The target is a bacterial D-arabinitol dehydrogenase, or possibly one domain of it: MNNQFTWLHIGLGSFHRAHQAWYLHRLIASGDKRWHIAAGNIRNDAEQVVQALAAQGGRYVLETVSPEGEREYEEITSIQKLLPWQAGLQPLINEGANPQTKVIAFTVTEGGYYLNTRHQLETSNPDLQADLQGECKTIYGTLARILEKRMADDAGPLTLLNCDNVRHNGERFHDGMVEFLQLTGKQAVIDWMAANTTCPNTHGGPHHPASGGRSAGSHQGANRD

The starting design was a minibinder of 94 residues: SNRRWRHIFRPPDFEPANEDRFVKIQIDEDEDGNLDGSVHVKGDDISKETVLAHLALHLGDHPNYDDIRRQVAAALDAGEDDFTVPFDIPDDDD

Predicted structure:
């Protein structure tokens, strides 16, 4: 029964491994053996890191020292699947659509989520224009493909957790995602998202992950309501 | 000094508590969430290949990785057996 729930992390880097993967490792060690991390990237600029980490089974040694001076030495084992990068992102999309995926967390969004000062998508951005044409250059195009596949496969609800340090980041992401889907004419996906996802805010300070957000891993089943 | 969370990547084949021989990639976070990074290598029998592989694993996606790698390699080539290379950690937009 171990590893029944997947935390999909988009944006694998050393800061994720220092913080969220460490945090989830501690959660699993404390008794919740159902969780593991699958990790992948929208861009291929970290593929050497992904391959090097995969060669050691996704494991690494981390020492932590708390503000009070308490030291812990741990082999971090929470990352159990490393998704290779491919143009079109098929491995990442397949994992995001896996019914076992209960959380998709991401750290790849930049520039205020491609939002202008009126909180509208900056559609002049070349990557966003590409995604409006069906590519996966941004979190929006990537999640659109994942949500479409989850809806088509009846894969069930999930939490979309934005892990950066932007204030009101869950609300900002949600509004940007809805606008993206509107611009691509995907009203059915908007309706599905409203019924099947939550987008909590995670801002608690720069780069330190919130305590798993308000509802990380606590999303109720498909019959919520 | 300020109280900080410290996160240290260590190679798995090094004794964790050995403070006379180590390779540390360290990320410190202060109370305000500001981040500092450093590479600290200590010991005179540590292979260059081992240190650079550890760097590639944990810093290979850092925007200044090539410069960090060059500084670490130069210190090892010079025979230094206790050195520190600081690095900046890029901020997200505020």
């Amino acid at each position: 029964m171990n590893n029944q729930f997947t935390w999909l992390h988009i944006g694998l880097g050393s800061f994720h491994r220092a913080h969220q993967a460490w945090y989830l490792h501690r959660l699993i060690a404390s008794g919740d053996k159902r969780w593991h991390i699958a990790a992948g990237n929208i861009r291929n600029d970290a593929e050497q890191v992904v391959q090097a980490l995969a060669a050691q089974g996704g494991r690494y040694v981390l020492e932590t020292v708390s503000p009070e001076g308490e030291r812990e030495y741990e082999e971090i084992t929470s990352i159990q699947k490393l998704l290779p990068w491919q143009a079109g992102l098929q491995p990442l999309i397949n994992e995001g659509a896996n019914p076992q995926t209960k959380v998709i967390a991401f750290t790849v969004t930049e520039g205020g989520y491609y939002l202008n000062t009126r909180h509208q998508l900056e559609t002049s951005n070349p990557d966003l224009q590409a995604d409006l044409q069906g590519e996966c250059k941004t979190i929006y195009g990537t999640l659109a493909r994942i949500l479409e596949k989850r809806m088509a496969d009846d894969a069930g609800p999930l939490t979309l957790l934005n892990c950066d340090n932007v204030r009101h980041n869950g609300e900002r992401f949600h509004d940007g995602m809805v606008e993206f889907l509107q611009l691509t004419g995907k009203q059915a996906v908007i309706d599905w998202m409203a019924a099947n996802t939550t987008c909590p805010n995670t801002h608690g300070g720069p780069h330190h992950p919130a305590s798993g957000g308000r509802s990380a891993g606590s999303h109720q089943g498909a019959n919520r309501d | 000094s300020n109280r900080r969370w410290r996160h240290i990547f260590r190679p798995p084949d090094f004794e964790p508590a050995n403070e006379d021989r180590f390779v540390k990639i360290q990320i410190d976070e202060d109370e305000d969430g500001n981040l500092d990074g450093s590479v600290h290598v200590k010991g005179d029998d540590i292979s260059k290949e081992t240190v650079l592989a550890h760097l590639a694993l944990h810093l290979g996606d850092h925007p200044n990785y090539d410069d960090i790698r060059r500084q670490v390699a130069a210190a090892l080539d010079a025979g230094e057996d206790d050195f520190t290379v600081p690095f900046d950690i890029p901020d997200d937009d505020d």

The site centred on a target strand running from Y60 to S66. The binder's first strand paired with it, with R6, I8 and R10 making backbone hydrogen bonds to target V65, E63 and V61. Next to this, the binder's first helix and the loop after it lay against target V49, A52 and L53 and reached target S14 and R17.

All structures and binding effects here were computed, and none was measured. Each variant was made from the best design so far, called the template, and compared with it.

## Variant 1: F9→Y

Binder F9, in the first strand, packed against target S14, R17, A18, Y60 and L62. Per the model, F9→Y probably lowered affinity a great deal. The binder shifted, and the tyrosine only grazed target F15, A18, L53, Q56 and Y60, while binder H7 lost its contacts with target A18 and L62. The added hydroxyl likely did not suit a snug, partly hydrophobic spot. The template was kept.

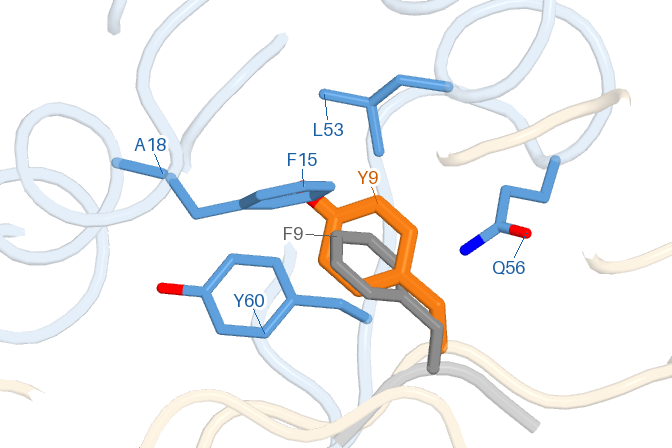
F9→Y near target F15, A18, L53, Q56 and Y60, with the old binder laid onto the new pose; the old side chain is gray, the new one orange and target residues blue. These views use one predicted model apiece and draw its polar contacts as dashes; a bond that most other predictions lack is treated as absent in the text.

## Variant 2: E29→W, L57→V and D93→E

Binder E29, in the second strand, had no steady target contact. L57, in the first helix, packed on target A52 and L53, with a backbone hydrogen bond to R17. D93, in the tail, brushed target E110 and N165. The combination improved predicted binding and became the template.

In the shifted pose, W29 packed on target H19 and P209, V57 kept the leucine's contacts, and E93 remained peripheral. Binder R3 gained a salt bridge to target E68, and binder Y65 packed on target Q48. The new tryptophan surface may have helped, but this variant could not assign credit to any one mutation.

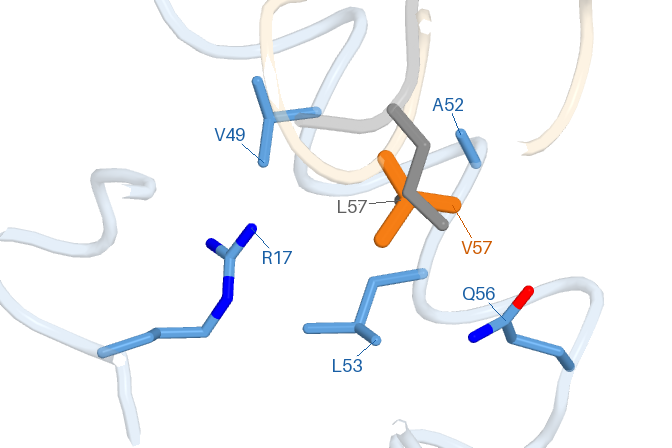
L57→V with target R17, V49, A52, L53 and Q56.

## Variant 3: V57→Y

Binder V57 rested on target A52 and L53, its backbone bonded to R17. V57→Y rendered the binder much less potent in the prediction. The tyrosine packed on target L53 and Y60 instead, the pose moved, and binder D61 came off target V49. The ring was probably too bulky to fit between the two helices. V57 stayed.

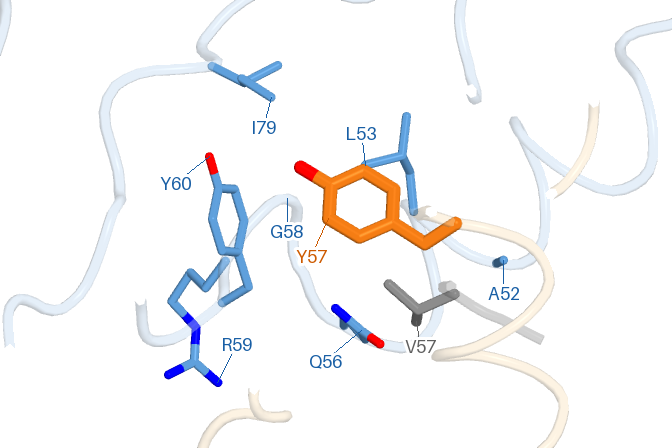
V57→Y with target A52, L53, Q56, G58, R59, Y60 and I79.

## Variant 4: R4→D

Binder R4, at the start of the first strand, lightly touched target V65, S66 and P67. In the model, R4→D made the binder far less sticky, and it was discarded. No reliable pose emerged, and such light contacts do not explain the loss. Aspartate is a poor strand former, and its charge might also have been unwelcome near target E68.

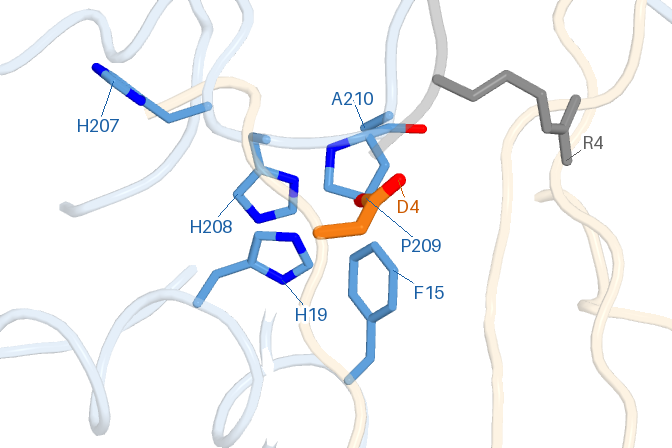
R4→D laid onto the template's pose, with target F15, H19, H207, H208, P209 and A210.

## Variant 5: R10→N, P16→M and E93→K

Binder R10 paired with and packed on target V61 and formed a salt bridge to E63, though it lay near the like-charged R71. Loop residue P16 packed on target Y73, and E93 skimmed target T109, E110 and G111. This variant was expected to bind much more weakly than the template, which was retained. The model could not place it with confidence. Losing the salt bridge or the proline's rigidity could have mattered, but the three effects were inseparable.

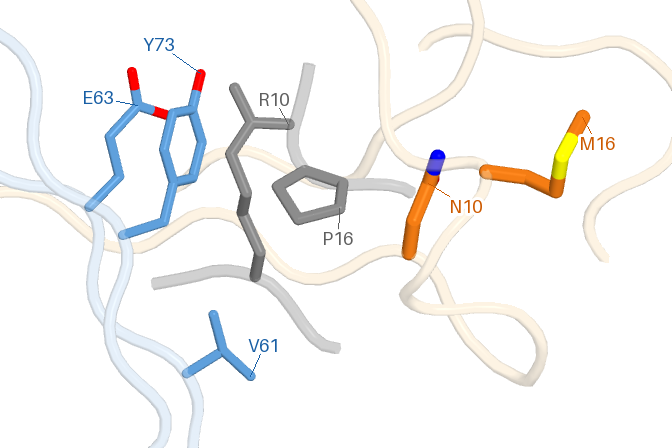
R10→N and P16→M laid onto the template's pose, with target V61, E63 and Y73.

## Variant 6: G60→L

Binder G60, in the loop after the first helix, made only glancing contact with target Q48 and V49. Per the model, G60→L probably cut affinity sharply, so glycine stayed. There was no dependable pose to inspect. Glycine permits close approaches and backbone angles that leucine does not, and this loop may have needed either.

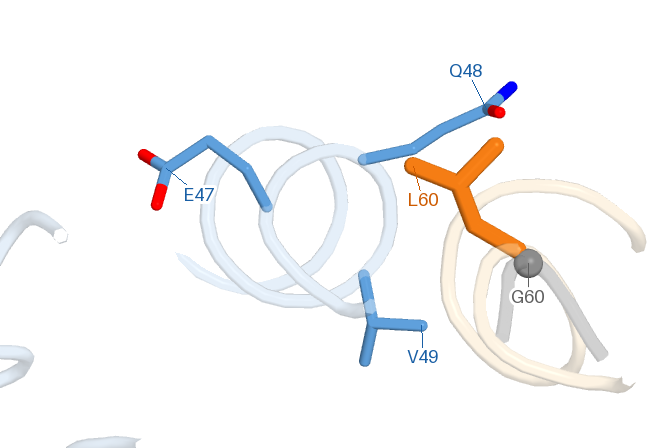
G60→L laid onto the template's pose, with target E47, Q48 and V49.

## Variant 7: Y65→F

Binder Y65, in the second helix, both packed on target Q48 and hydrogen-bonded to it. Y65→F hardly moved predicted binding and was not adopted. Phenylalanine kept the packing without the hydrogen bond. That bond apparently added little, as is common when water can serve as an alternative partner.

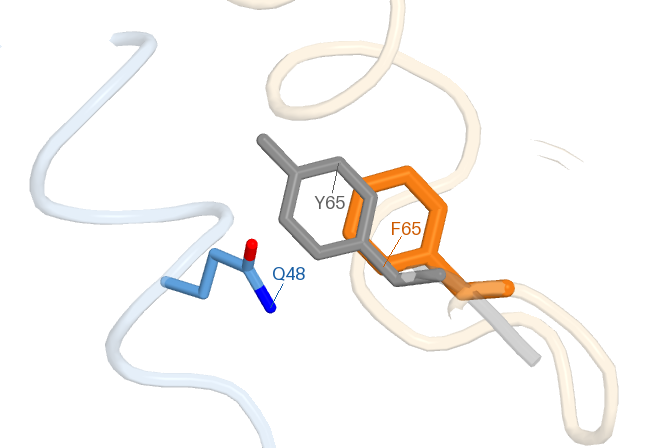
Y65→F with target Q48.

## Variant 8: H7→A

Binder H7, in the first strand, hydrogen-bonded to the backbone of target A18 and packed on A18, H19, L62 and T64. H7→A left the modelled binder about as potent as before, and the template stood. The pose shifted, and alanine just brushed target L62 and E63. The histidine's contacts therefore seemed dispensable, perhaps because backbone pairing held the strand in place.

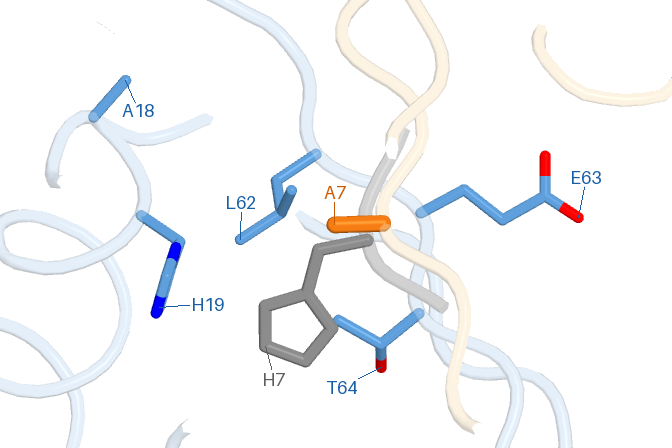
H7→A with target A18, H19, L62, E63 and T64.

## Variant 9: F9→H

In this template, binder F9 packed on target A18, Y60 and L62. F9→H was computed to make the binder far less sticky, with no trustworthy pose, and was dropped. Histidine, like tyrosine, keeps a flat ring but adds polarity. Together, the two results suggested that this spot needed a nonpolar ring of phenylalanine's size.

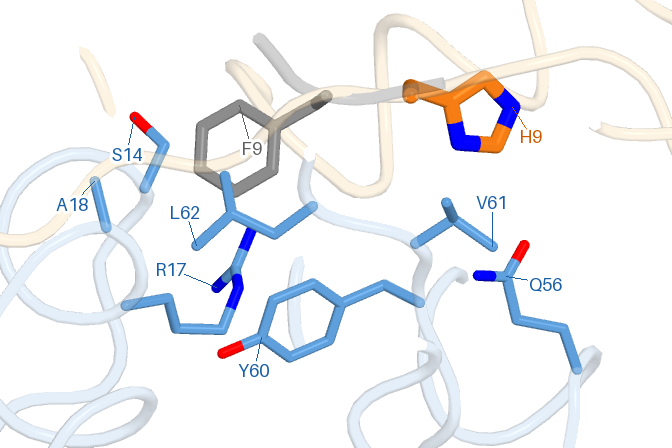
F9→H laid onto the template's pose, with target S14, R17, A18, Q56, Y60, V61 and L62.

## Variant 10: E93→W

Binder E93, next to the C terminus, had only faint contact with target T109, E110 and G111. The E93→W variant was predicted to bind more strongly and became the template. The pose shifted, and the tryptophan lay near target S14 and F15, scarcely touching them. These contacts do not explain the gain, although removing a negative charge near target E110 may have contributed.

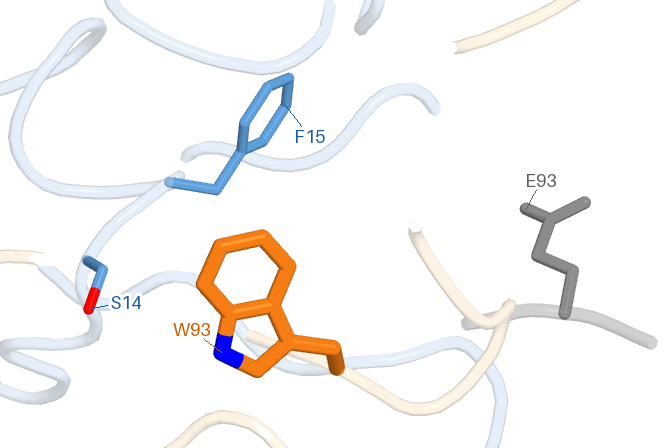
E93→W near target S14 and F15, with the old binder laid onto the new pose.

## Variant 11: V57→L

Binder V57 packed on target A52 and L53, and V57→L restored the starting residue. Per the model, this probably lowered affinity, so valine was retained. Leucine kept that packing and made a backbone hydrogen bond to target R17, and binder H7 and F9 gained contacts. However, the shifted pose cost binder P12 its packing on target Q56 and R59, and binder D13 its salt bridge to R59. In this template, the shorter valine seemed to let that loop settle against the target.

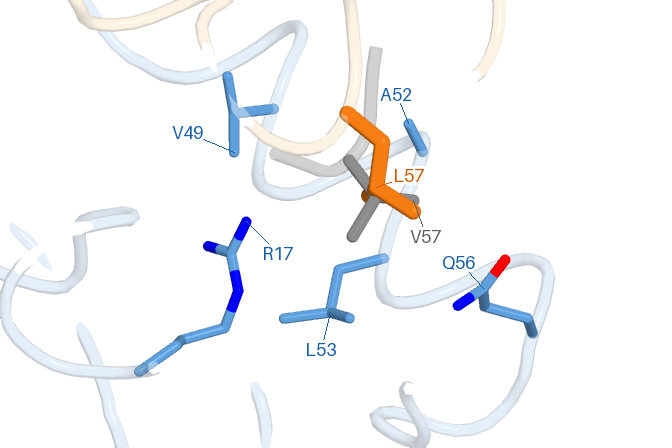
V57→L with target R17, V49, A52, L53 and Q56.

## Variant 12: V57→Y

V57→Y was tried again, now with W93 present, replacing the valine that sat on target A52 and L53. It severely impaired predicted binding and was set aside. Tyrosine packed on target A52 and Y60 and hydrogen-bonded to the backbone of target G58, while its own backbone bonded to R17. Yet the binder moved, separating its D13, A17 and D61 from target R59, Y73 and V49, respectively. Extra bulk at position 57 apparently gained local contacts at the expense of the wider interface.

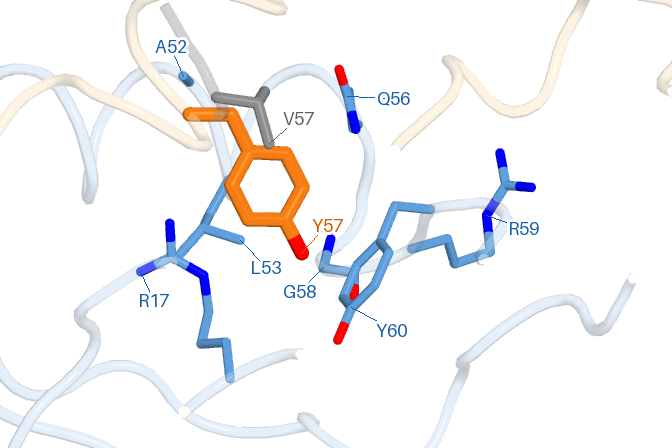
V57→Y with target R17, A52, L53, Q56, G58, R59 and Y60.

## Variant 13: L35→A

Binder L35, in the third strand, had no lasting contact with the target. L35→A rendered the binder neither clearly more nor less potent in the model, and the template was unchanged. Alanine made no steady contact either, as might be expected away from the interface. The pose shifted, taking binder A17 off target Y73 but also parting binder E19 from the like-charged target E63.

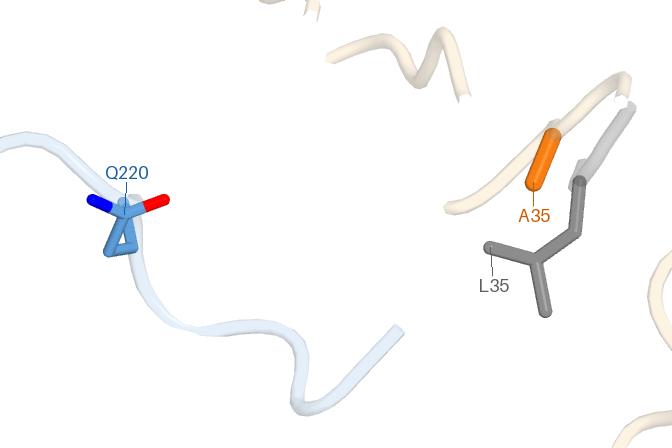
L35→A with target Q220.

## Variant 14: R10→V

Binder R10 paired with target V61, packed on it and formed a salt bridge to E63. R10→V made the modelled binder less sticky and was not carried forward. Valine preserved the backbone pairing and packed on target V61 and Y73, but it could not form the salt bridge. In the shifted pose, binder W5 gained packing while binder R3 lost its bridge to target E68. Arginine's charge probably mattered here, which would also fit the earlier variant containing R10→N.

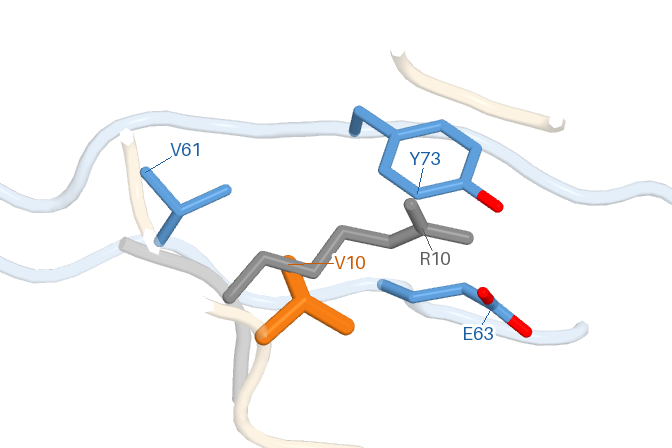
R10→V with target V61, E63 and Y73.

## Variant 15: H58→R

Binder H58, in the first helix, packed on target Y60. The H58→R variant was expected to bind far more weakly, and histidine stayed. The pose moved, and arginine hydrogen-bonded to target S14 but sat close to target R17. Charge repulsion and the loss of ring packing were both plausible causes.

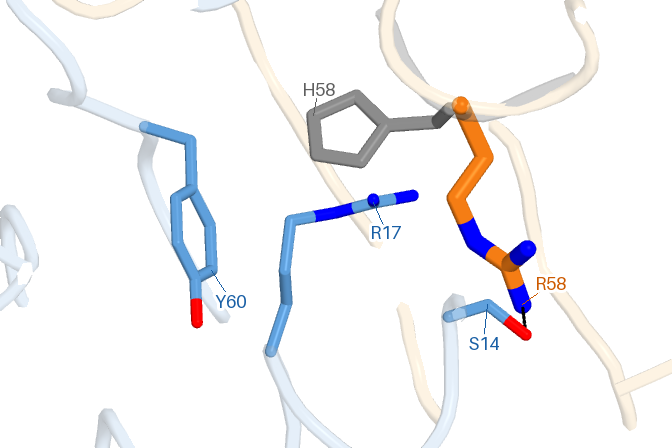
H58→R with target S14, R17 and Y60.

## Variant 16: H58→D

H58→D put the opposite charge in place of the binder ring that lay against target Y60. Per the model, it probably lowered affinity greatly, and the template was kept. No credible pose was found. Since both charges fared poorly, repulsion from target R17 could not be the whole explanation. A compact, largely neutral ring against target Y60 was the likelier requirement.

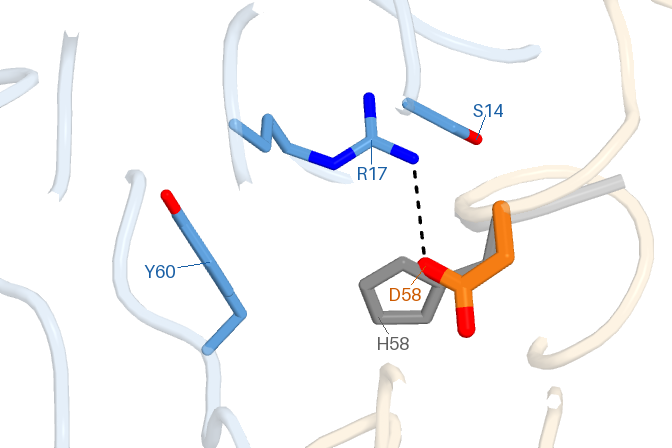
H58→D laid onto the template's pose, with target S14, R17 and Y60.

## What the target wants

The best design was variant 10, which differed from the start by E29→W, L57→V and D93→W. It was predicted to bind far better than the starting design, with a confidently modelled interface: SNRRWRHIFRPPDFEPANEDRFVKIQIDWDEDGNLDGSVHVKGDDISKETVLAHLAVHLGDHPNYDDIRRQVAAALDAGEDDFTVPFDIPDDWD

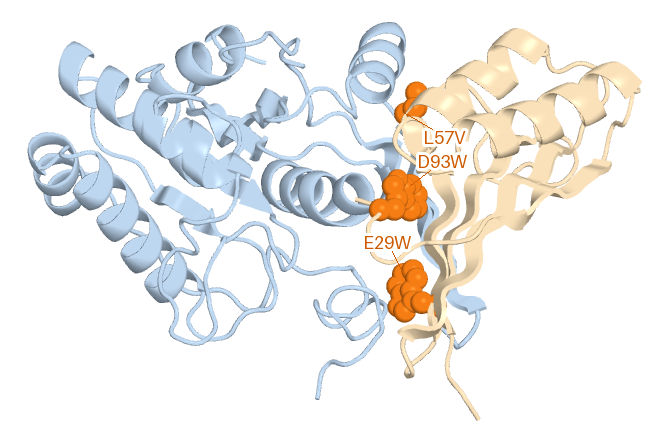
The final complex, with the target pale blue, the binder pale orange and side chains that differ from the start as orange spheres.

The predictions favored a binder strand paired with the target's through positions 6, 8 and 10. On that strand, they preferred a nonpolar phenylalanine at 9, against target Y60 and L62, and an arginine at 10, reaching target E63. On the binder's helix, they favored a small hydrophobic valine at 57, against target A52 and L53, and histidine at 58, against target Y60, followed by glycine at loop position 60.

At the edges, tryptophan was preferred to glutamate at binder position 93, for unclear reasons. Binder W29 packed on target H208 in the final model but was never tested alone. Binder H7, L35 and the hydroxyl of Y65 appeared to matter little.

The predictions argued against polar rings at binder position 9, larger side chains at 57 or 60, either charge at 58, aspartate at 4, and giving up the salt bridge at 10.